Editing a nanobody against a Vibrio pyridoxamine 5'-phosphate oxidase putative domain-containing protein

The chemical problem at this site was a largely polar surface: glutamates, arginines and asparagines, interspersed with a few aliphatic side chains. Polar groups give up water when covered, so a binder has to repay them with well-placed partners. The target was a Vibrio protein annotated as containing a putative pyridoxamine 5'-phosphate oxidase domain, and the binder was a 125-residue nanobody. All structures and binding effects here were computed from modelled interfaces, and none was measured.

Target sequence: MNKNIDKSLIKFLNKNKILTLCVSSGEELWAASCIFSFNEIDVSAIISTSHKTRHASMMTENNIVAGTIGSKLSLLKSMGIQYRGVINLLEGERYTVAKGSYLKKYPYLKNKVSDIWKISFDEIKLVSMTMGRHHRIEWLRDNHTRIN

Starting nanobody: QVQLVESGGGLVQAGGSLRLACIASGRTISDYPMAWFRQAPGKEREFVAAIVWRLGDTYYGESVKGRFTISRDNAKNTVYLQMNRLKPEDTAVYFCAAADRGYGPIRAPNRYDFWGQGTQVTVSS

Here is the predicted structure of the unmutated complex.
């Protein structure tokens, strides 16, 4: 079921604070690092970034995004998420609710919050390597939410 | 559900002006990217303009840039398209659209989930 997300994936998402956000517009690609909070109920990430940034301009024109979360390089262990989804600027009541949850996780950012965006994940792949062994945990959203 | 109703279409001479309005009901338009598209008979639907945030970030199709202006009045839950220096090539049915969960570029019709019925604009030479 698309809404049954693996508990270890949820723990990894809740533990991490920074995602790499990759955006595109036409033939152009760009990437930025953003502080995020994960919402397990709707499987989304909330980020705060100004609509005036280069990546914000590009993702407004094309809201399909991809990126990574977490990457630890050690001799014996690494873990990381690769994700794809759609991003939307939140306004009105949606903004207020999302800002509240974001600041619950990051209260010290109260005076640093700018625009609030939501990444609705469509695909998440957790790849881990421990002692040379590779593990994958995948999650896919229900197809009816992918309009088109 | 969002319901969109366009108005303000009609017949106008080349060089003239016309203002379209799109009244939304059911939801607050400031929560959605809003756009105007147009479609002439036998042609594909063409992006005209979009407005996406309360700060008024706007996007225009190349054929209308500098002549058309998209705006909104949040108190009236209404989006406007001011069309100046109209040309016969602007003749089309104009549609208002709202995006909620659609995928892809702001200029693509597939981005938009809700559509009005359209209003006819005819520009005579």
């Amino acid at each position: 079921m698309n809404k049954n997300i693996d508990k270890s994936l949820i723990k990894f998402l809740n533990k991490n604070k920074i995602l790499t956000l990759c955006v595109s517009s036409g033939e152009e690609l760009w990437a930025a690092s953003c502080i995020f909070s994960f919402n397990e109920i709707d499987v989304s990430a909330i980020i705060s970034t100004s609509h005036k940034t280069r990546h914000a301009s590009m993702m407004t024109e094309n809201n399909i995004v991809a990126g990574t979360i977490g990457s630890k390089l050690s001799l014996l262990k690494s873990m990381g998420i690769q994700y794809r989804g759609v991003i939307n600027l939140l306004e009105g009541e949606r903004y207020t609710v999302a800002k509240g949850s974001y600041l619950k996780k990051y209260p010290y950012l109260k005076n640093k919050v700018s625009d609030i965006w939501k990444i609705s994940f469509d695909e998440i792949k957790l790849v881990s390597m421990t002692m040379g062994r590779h593990h994958r945990i995948e999650w896919l959203r229900d197809n009816h939410t992918r309009i088109n | 559900q969002v319901q969109l109703v366009e108005s303000g279409g009609g017949l106008v001479q080349a060089g003239g002006s016309l203002r379209l309005a799109c009244i939304a009901s059911g939801r607050t338009i400031s929560d959605y990217p809003m756009a105007w598209f147009r479609q002439a008979p036998g042609k594909e639907r063409e992006f005209v303009a979009a407005i996406v945030w309360r700060l008024g970030d706007t996007y225009y199709g190349e054929s209308v840039k500098g002549r058309f202006t998209i705006s909104r009045d949040n108190a009236k839950n209404t989006v406007y398209l001011q069309m100046n220096r109209l040309k016969p090539e602007d003749t089309a049915v104009y549609f208002c659209a709202a995006a909620d969960r659609g995928y892809g570029p702001i200029r693509a019709p597939n981005r938009y989930d809700f559509w009005g019925q359209g209003t006819q604009v005819t520009v005579s030479s």

Numbering is sequential along each chain, with no antibody scheme. Every edit was on the nanobody, and each variant was built on and compared with the working design, the best one up to that point.

Variant 1. S30→Y + I106→P. In CDR1, S30 only grazed target E91, while I106 in CDR3 lay against target E61 and shared a backbone-to-backbone hydrogen bond with it. The result was a large predicted loss, with no reliable binding pose. Proline has no amide hydrogen and may have broken that backbone pairing, though the bulky tyrosine could also have contributed.

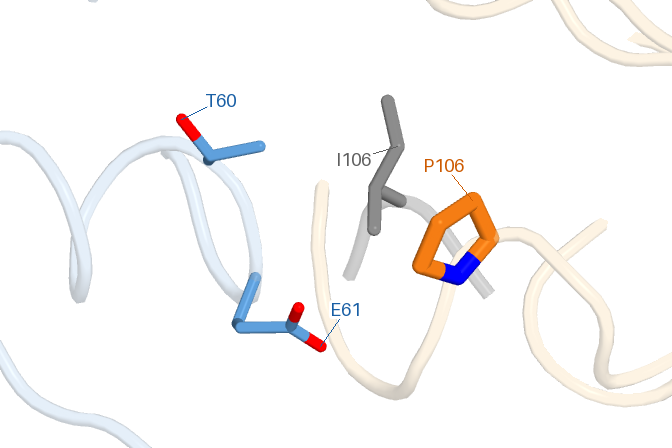
I106→P near target T60 and E61, with the old side chain gray, the new one orange and target residues blue. Each close-up shows one of several predicted models, with close polar atoms joined by dashes; the text follows the consensus of the predictions, so the two can differ.

Variant 2. Y103→F + G104→P. In CDR3, Y103 rested on target I64, V86 and D122 and hydrogen-bonded to D122, and the G104 backbone bonded to target N63. Predicted binding fell sharply, and the complex could not be placed with confidence. Either the missing hydroxyl or proline's restriction of the backbone could have been responsible.

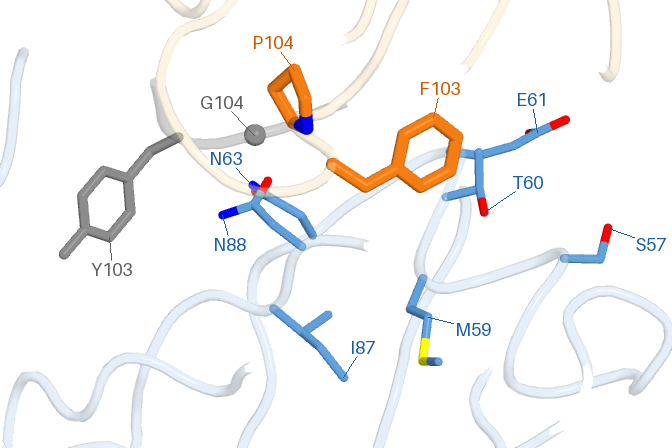
Y103→F + G104→P laid onto the earlier pose, with target residues including T60, E61 and N63.

Variant 3. G104→Y. This time the glycine whose backbone bonded to target N63 was changed alone. A large predicted loss followed, and no dependable pose emerged. The position probably had no room for a ring, or needed backbone angles that glycine adopts most easily.

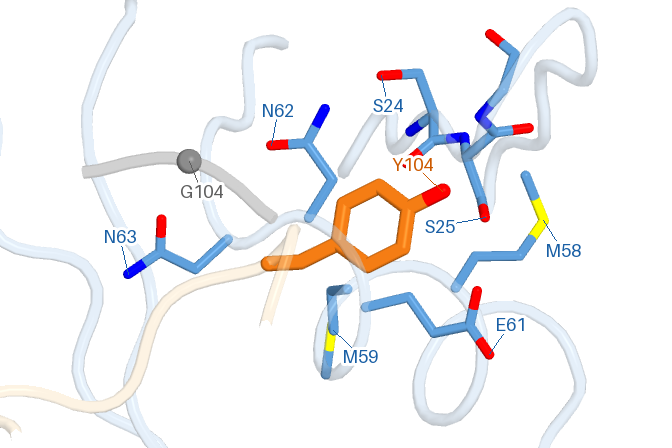
G104→Y laid onto the earlier pose, with target residues including M58, M59, N62 and N63.

Variant 4. P33→A + R101→D. Neither P33 in CDR1 nor R101 in CDR3 had a consistent contact with the target. The pair gave a clear predicted loss and an uncertain pose. Direct contacts did not explain it; a looser CDR1 or the charge reversal in CDR3 might have.

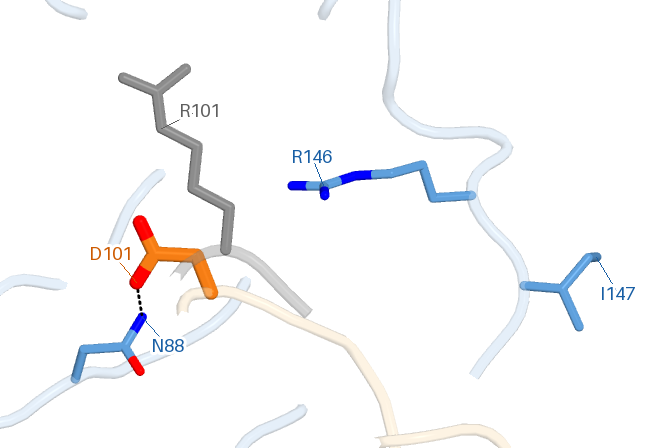
R101→D near target N88, R146 and I147.

Variant 5. D57→S. This CDR2 aspartate just brushed target H51. The edit brought a predicted gain, and the variant became the working design. S57 made no lasting contact, so the benefit may have come from removing a charge that sat at the rim without a good partner.

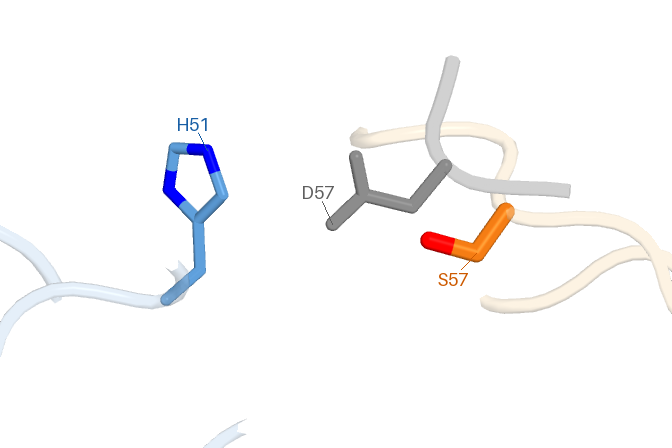
D57→S beside target H51.

Variant 6. D31→P + G102→K. D31 in CDR1 sat against target E91, acid beside acid, and the G102 backbone in CDR3 bonded to target N63. The predicted gain was large, and both edits were carried forward. P31 still lay against E91, while K102 only skimmed target N148. Binder R54 picked up target L89, binder W53 left target T60 and L89, and binder R27 no longer sat near the like-charged target R94. Relief of charge repulsion was a plausible reason, but neither edit was tested alone.

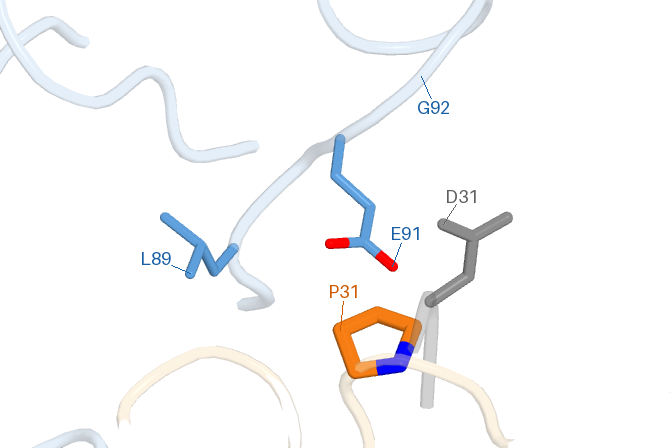
D31→P near target L89, E91 and G92.

Variant 7. Y32→P + G104→R. Y32 in CDR1 lightly touched target N88, R94 and N148, and G104 supplied its backbone bond to target N63. This was a large predicted loss, without a trustworthy pose. It fitted a need for glycine at 104, although a second consecutive proline could also have distorted CDR1.

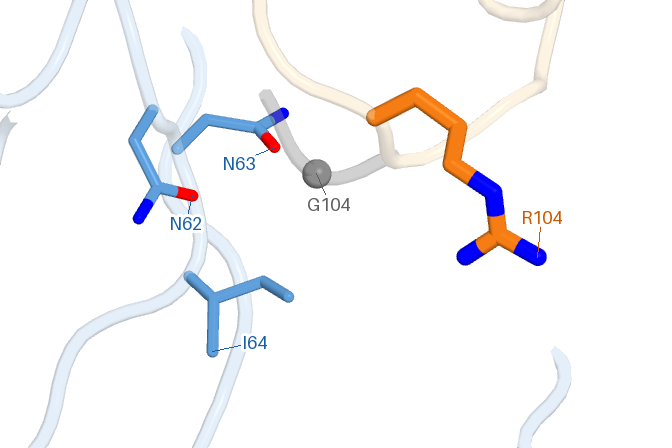
G104→R near target N62, N63 and I64.

Variant 8. V52→H + R111→H. V52 in CDR2 was seated on target T60, and R111 in CDR3 made glancing contact with target N63. Together the histidines caused a steep predicted loss and left the pose unresolved. A larger polar ring may have fitted poorly where valine met T60, but the effect of losing the arginine could not be separated.

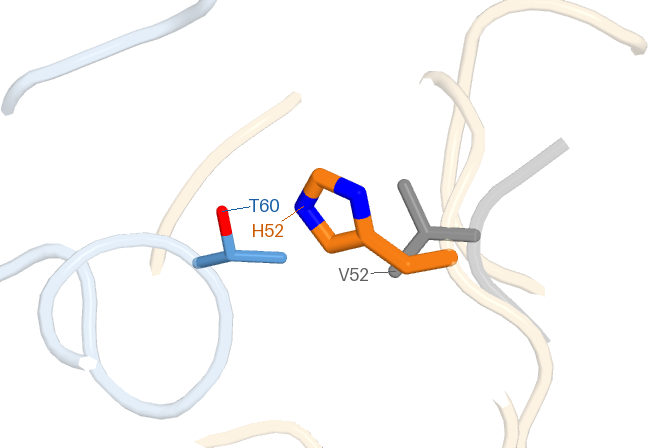
V52→H laid onto the earlier pose, beside target T60.

Variant 9. P105→K. This CDR3 proline leaned on target N62. Predicted binding was essentially unchanged, so the working design stood. Lysine also leaned on N62, binder R54 gained a salt bridge to target D115, and binder G104 paired backbone to backbone with target N63. The position seemed tolerant, and the added contacts brought no net benefit.

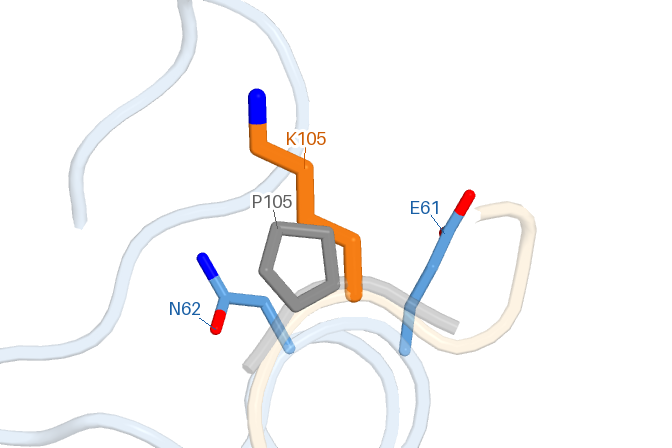
P105→K near target E61 and N62.

Variant 10. Y32→D. The tyrosine had only faint contacts with target N88, R94 and N148. The prediction hardly moved, and the edit was not kept. D32 found no stable partner, even in R94, while the contacts of binder P31 with target E91 and binder R54 with target L89 lapsed. The ring apparently contributed little.

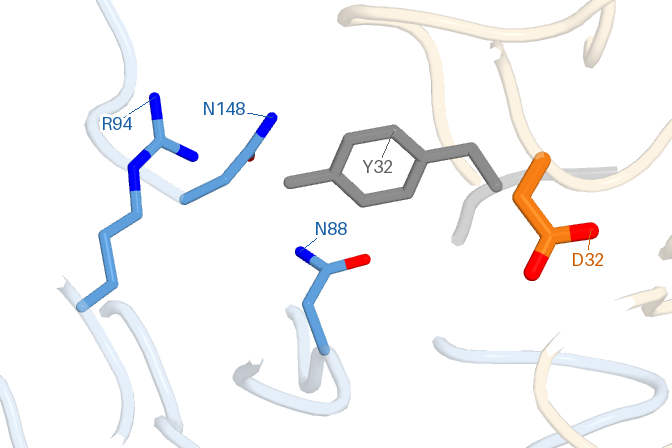
Y32→D near target N88, R94 and N148.

Variant 11. S30→D. The serine was at the fringe of the interface, just reaching target E91. There was no appreciable predicted gain or loss, and serine stayed. D30 had no regular target contact, and binder R54 again slipped off target L89. The new charge was probably exposed enough to stay hydrated.

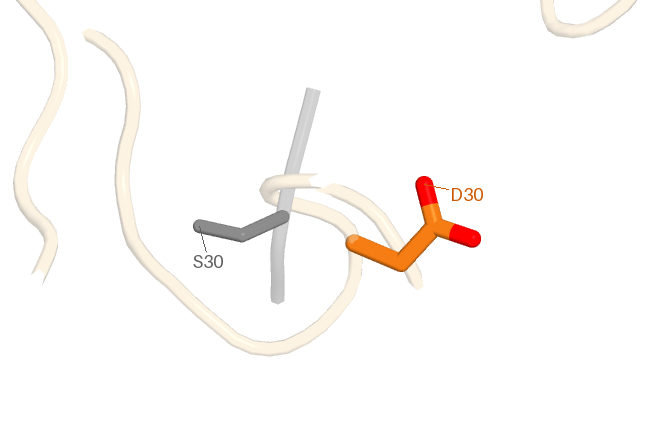
S30→D, with no target residue close enough to be drawn.

Variant 12. P31→D + R101→P. P31 rested against target E91, and R101 now grazed target R146 and N148. The variant suffered a large predicted loss and had no convincing pose. Returning an acid next to E91 may have restored repulsion, while proline may have constrained CDR3 unfavorably.

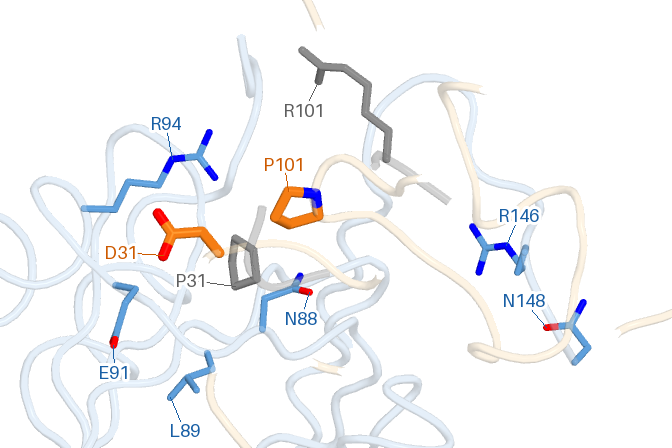
P31→D + R101→P, with target residues including E91, R94, R146 and N148.

Variant 13. W53→G. In the working design, this CDR2 tryptophan no longer touched the target consistently. Removing it produced a large predicted loss, and no well-defined pose remained. Target contacts could not account for that. The ring may have supported the binding loops, or glycine may have made CDR2 too flexible.

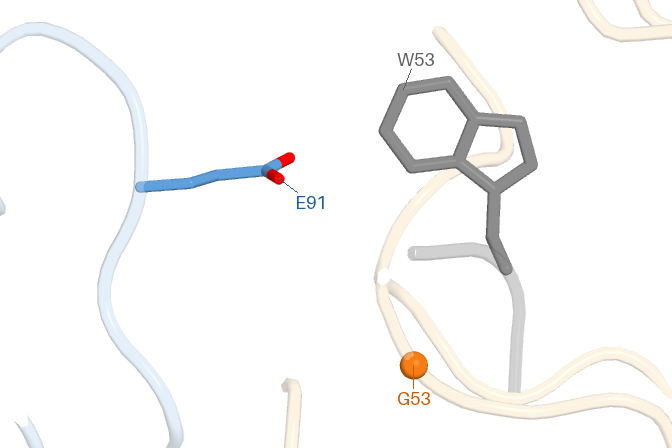
W53→G laid onto the earlier pose, near target E91.

Variant 14. D100→L. This CDR3 aspartate, salt-bridged to target R94 in the starting design, now bonded to target N148 through its backbone. Leucine gave a clear predicted loss. It only brushed N148; binder W53 returned to target T60 and L89, and binder R54 left L89. A hydrocarbon side chain was probably a poor match for this polar, arginine-bearing patch.

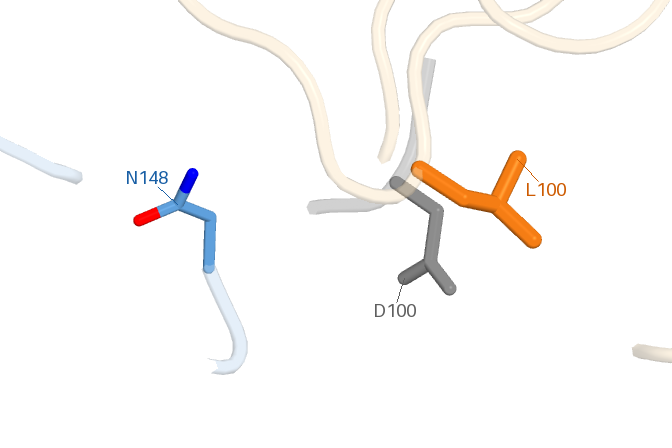
D100→L beside target N148.

Variant 15. Y32→Q + Y103→G. Y32 still skimmed target N88, R94 and N148, whereas Y103 lay across target I64, V86 and R146. The outcome was a predicted gain, and this became the working design. Q32 hydrogen-bonded to target E91, and G103 kept only light contacts with target N63, I64, V86 and R146. Binder D100 regained its salt bridge to target R94, the binder K102 backbone bonded to N63, and binder R111 settled against N63, though binder P31 left E91. The amide suited the acid, and glycine may have let CDR3 reseat, but the credit could not be divided.

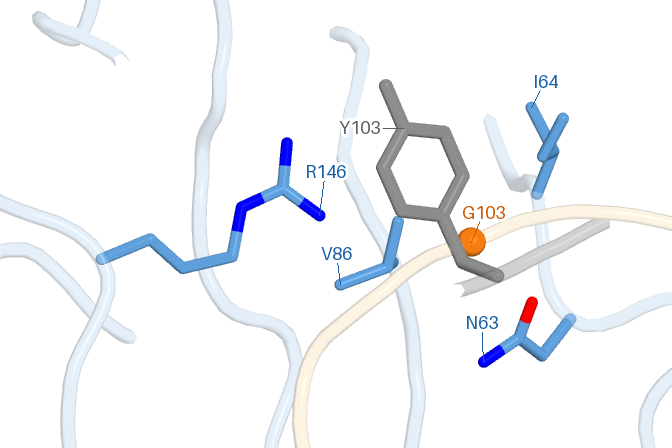
Y103→G near target N63, I64, V86 and R146.

Variant 16. L55→I + I106→E. L55 in CDR2 nestled among target H51, T60 and L89, and I106 held its side-chain and backbone contacts with target E61. A large predicted loss resulted, with no credible pose. Placing glutamate against glutamate was the likelier cause, although isoleucine's different branching might also have mattered.

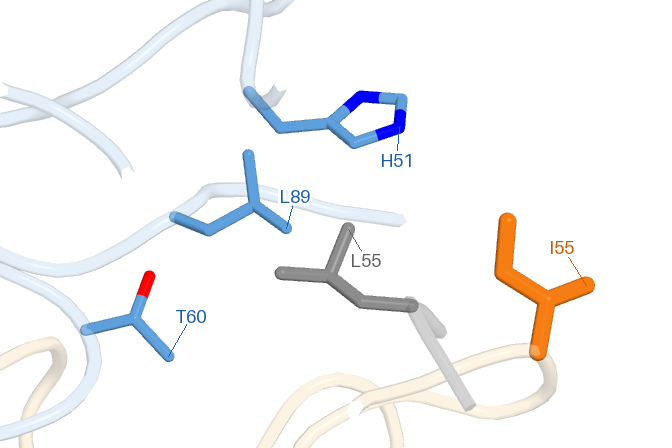
L55→I laid onto the earlier pose, with target H51, T60 and L89.

Variant 17. R101→W + G103→Y. R101 now lay along target R146 and N148, its backbone bonded to R146, while G103 lightly touched target N63, I64, V86 and R146. The two rings gave a clear predicted loss. Y103 covered I64 and V86 again, but W101 scarcely reached N148. Binder R54, D100 and K102 lost their links to target L89, R94 and N63, respectively. The added bulk may have displaced CDR3 from its polar partners.

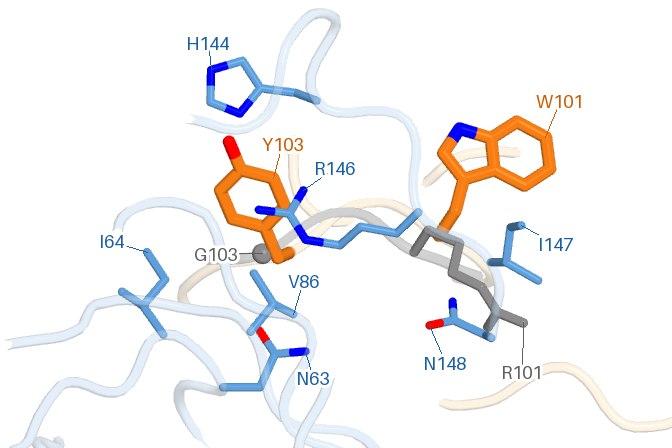
R101→W + G103→Y, with target residues including I64, V86, R146 and N148.

Variant 18. L55→Y + R101→P. L55 was tucked against target H51, T60 and L89, and R101 engaged target R146 and N148. This too was a clear predicted loss. Y55 kept H51 and L89 and hydrogen-bonded to target D115, but gave up T60; P101 only grazed target V86 and N88. Binder D100 lost target R94, and binder K102 and R111 lost target N63. The new bond apparently could not offset the weakened CDR3 contacts.

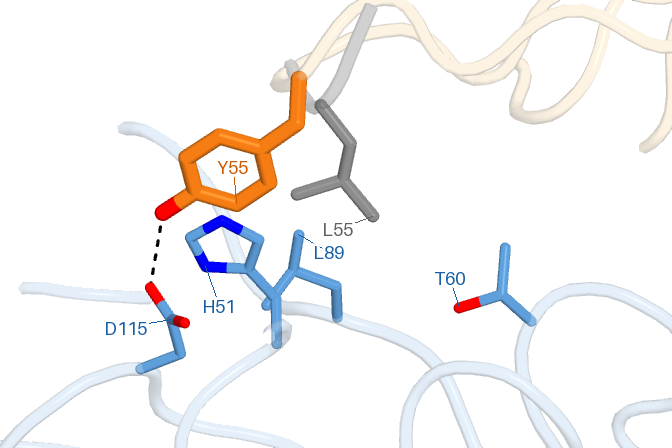
L55→Y near target H51, T60, L89 and D115.

The best design overall was variant 15, carrying D31→P + Y32→Q + D57→S + G102→K + Y103→G. It showed a large predicted gain over the start and a confidently modelled interface.

Final nanobody: QVQLVESGGGLVQAGGSLRLACIASGRTISPQPMAWFRQAPGKEREFVAAIVWRLGSTYYGESVKGRFTISRDNAKNTVYLQMNRLKPEDTAVYFCAAADRKGGPIRAPNRYDFWGQGTQVTVSS

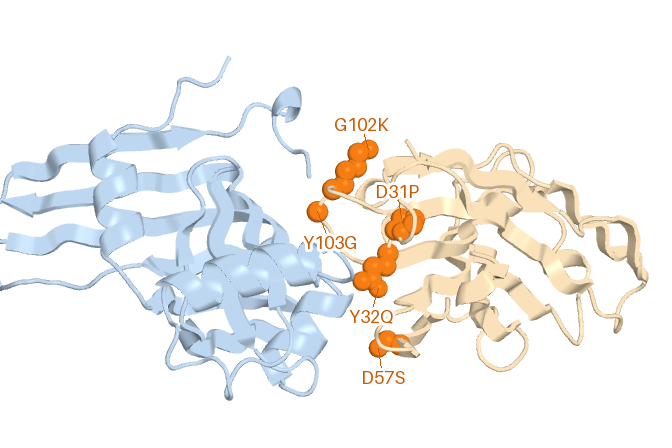
The final complex, with the target pale blue, the binder pale orange and side chains that differ from the start as orange spheres.

For this target, the predictions favored a CDR3 that presented its backbone to the surface: binder R101 to target R146, K102 and G104 to target N63, and I106 to target E61. Glycine at binder 104 was best left alone, and nonpolar isoleucine was preferred at 106. An acid at binder 100 suited target R94, while binder R107, which was never edited, formed a salt bridge with target E61. In CDR2, the favored arrangement put aliphatic V52 and L55 on the target patch of H51, T60 and L89, with tryptophan retained at 53 despite its lack of steady contact. Neutral residues at binder 31, 32 and 57 accompanied the predicted gains, including the glutamine that bonded to target E91.

The predictions argued against acids pressed onto target E61 or E91, bulk or rigidity at binder 104, leucine at 100 and glycine at 53. Every variant that replaced binder R101 also fared worse, though each carried a second edit, so that preference remained tentative.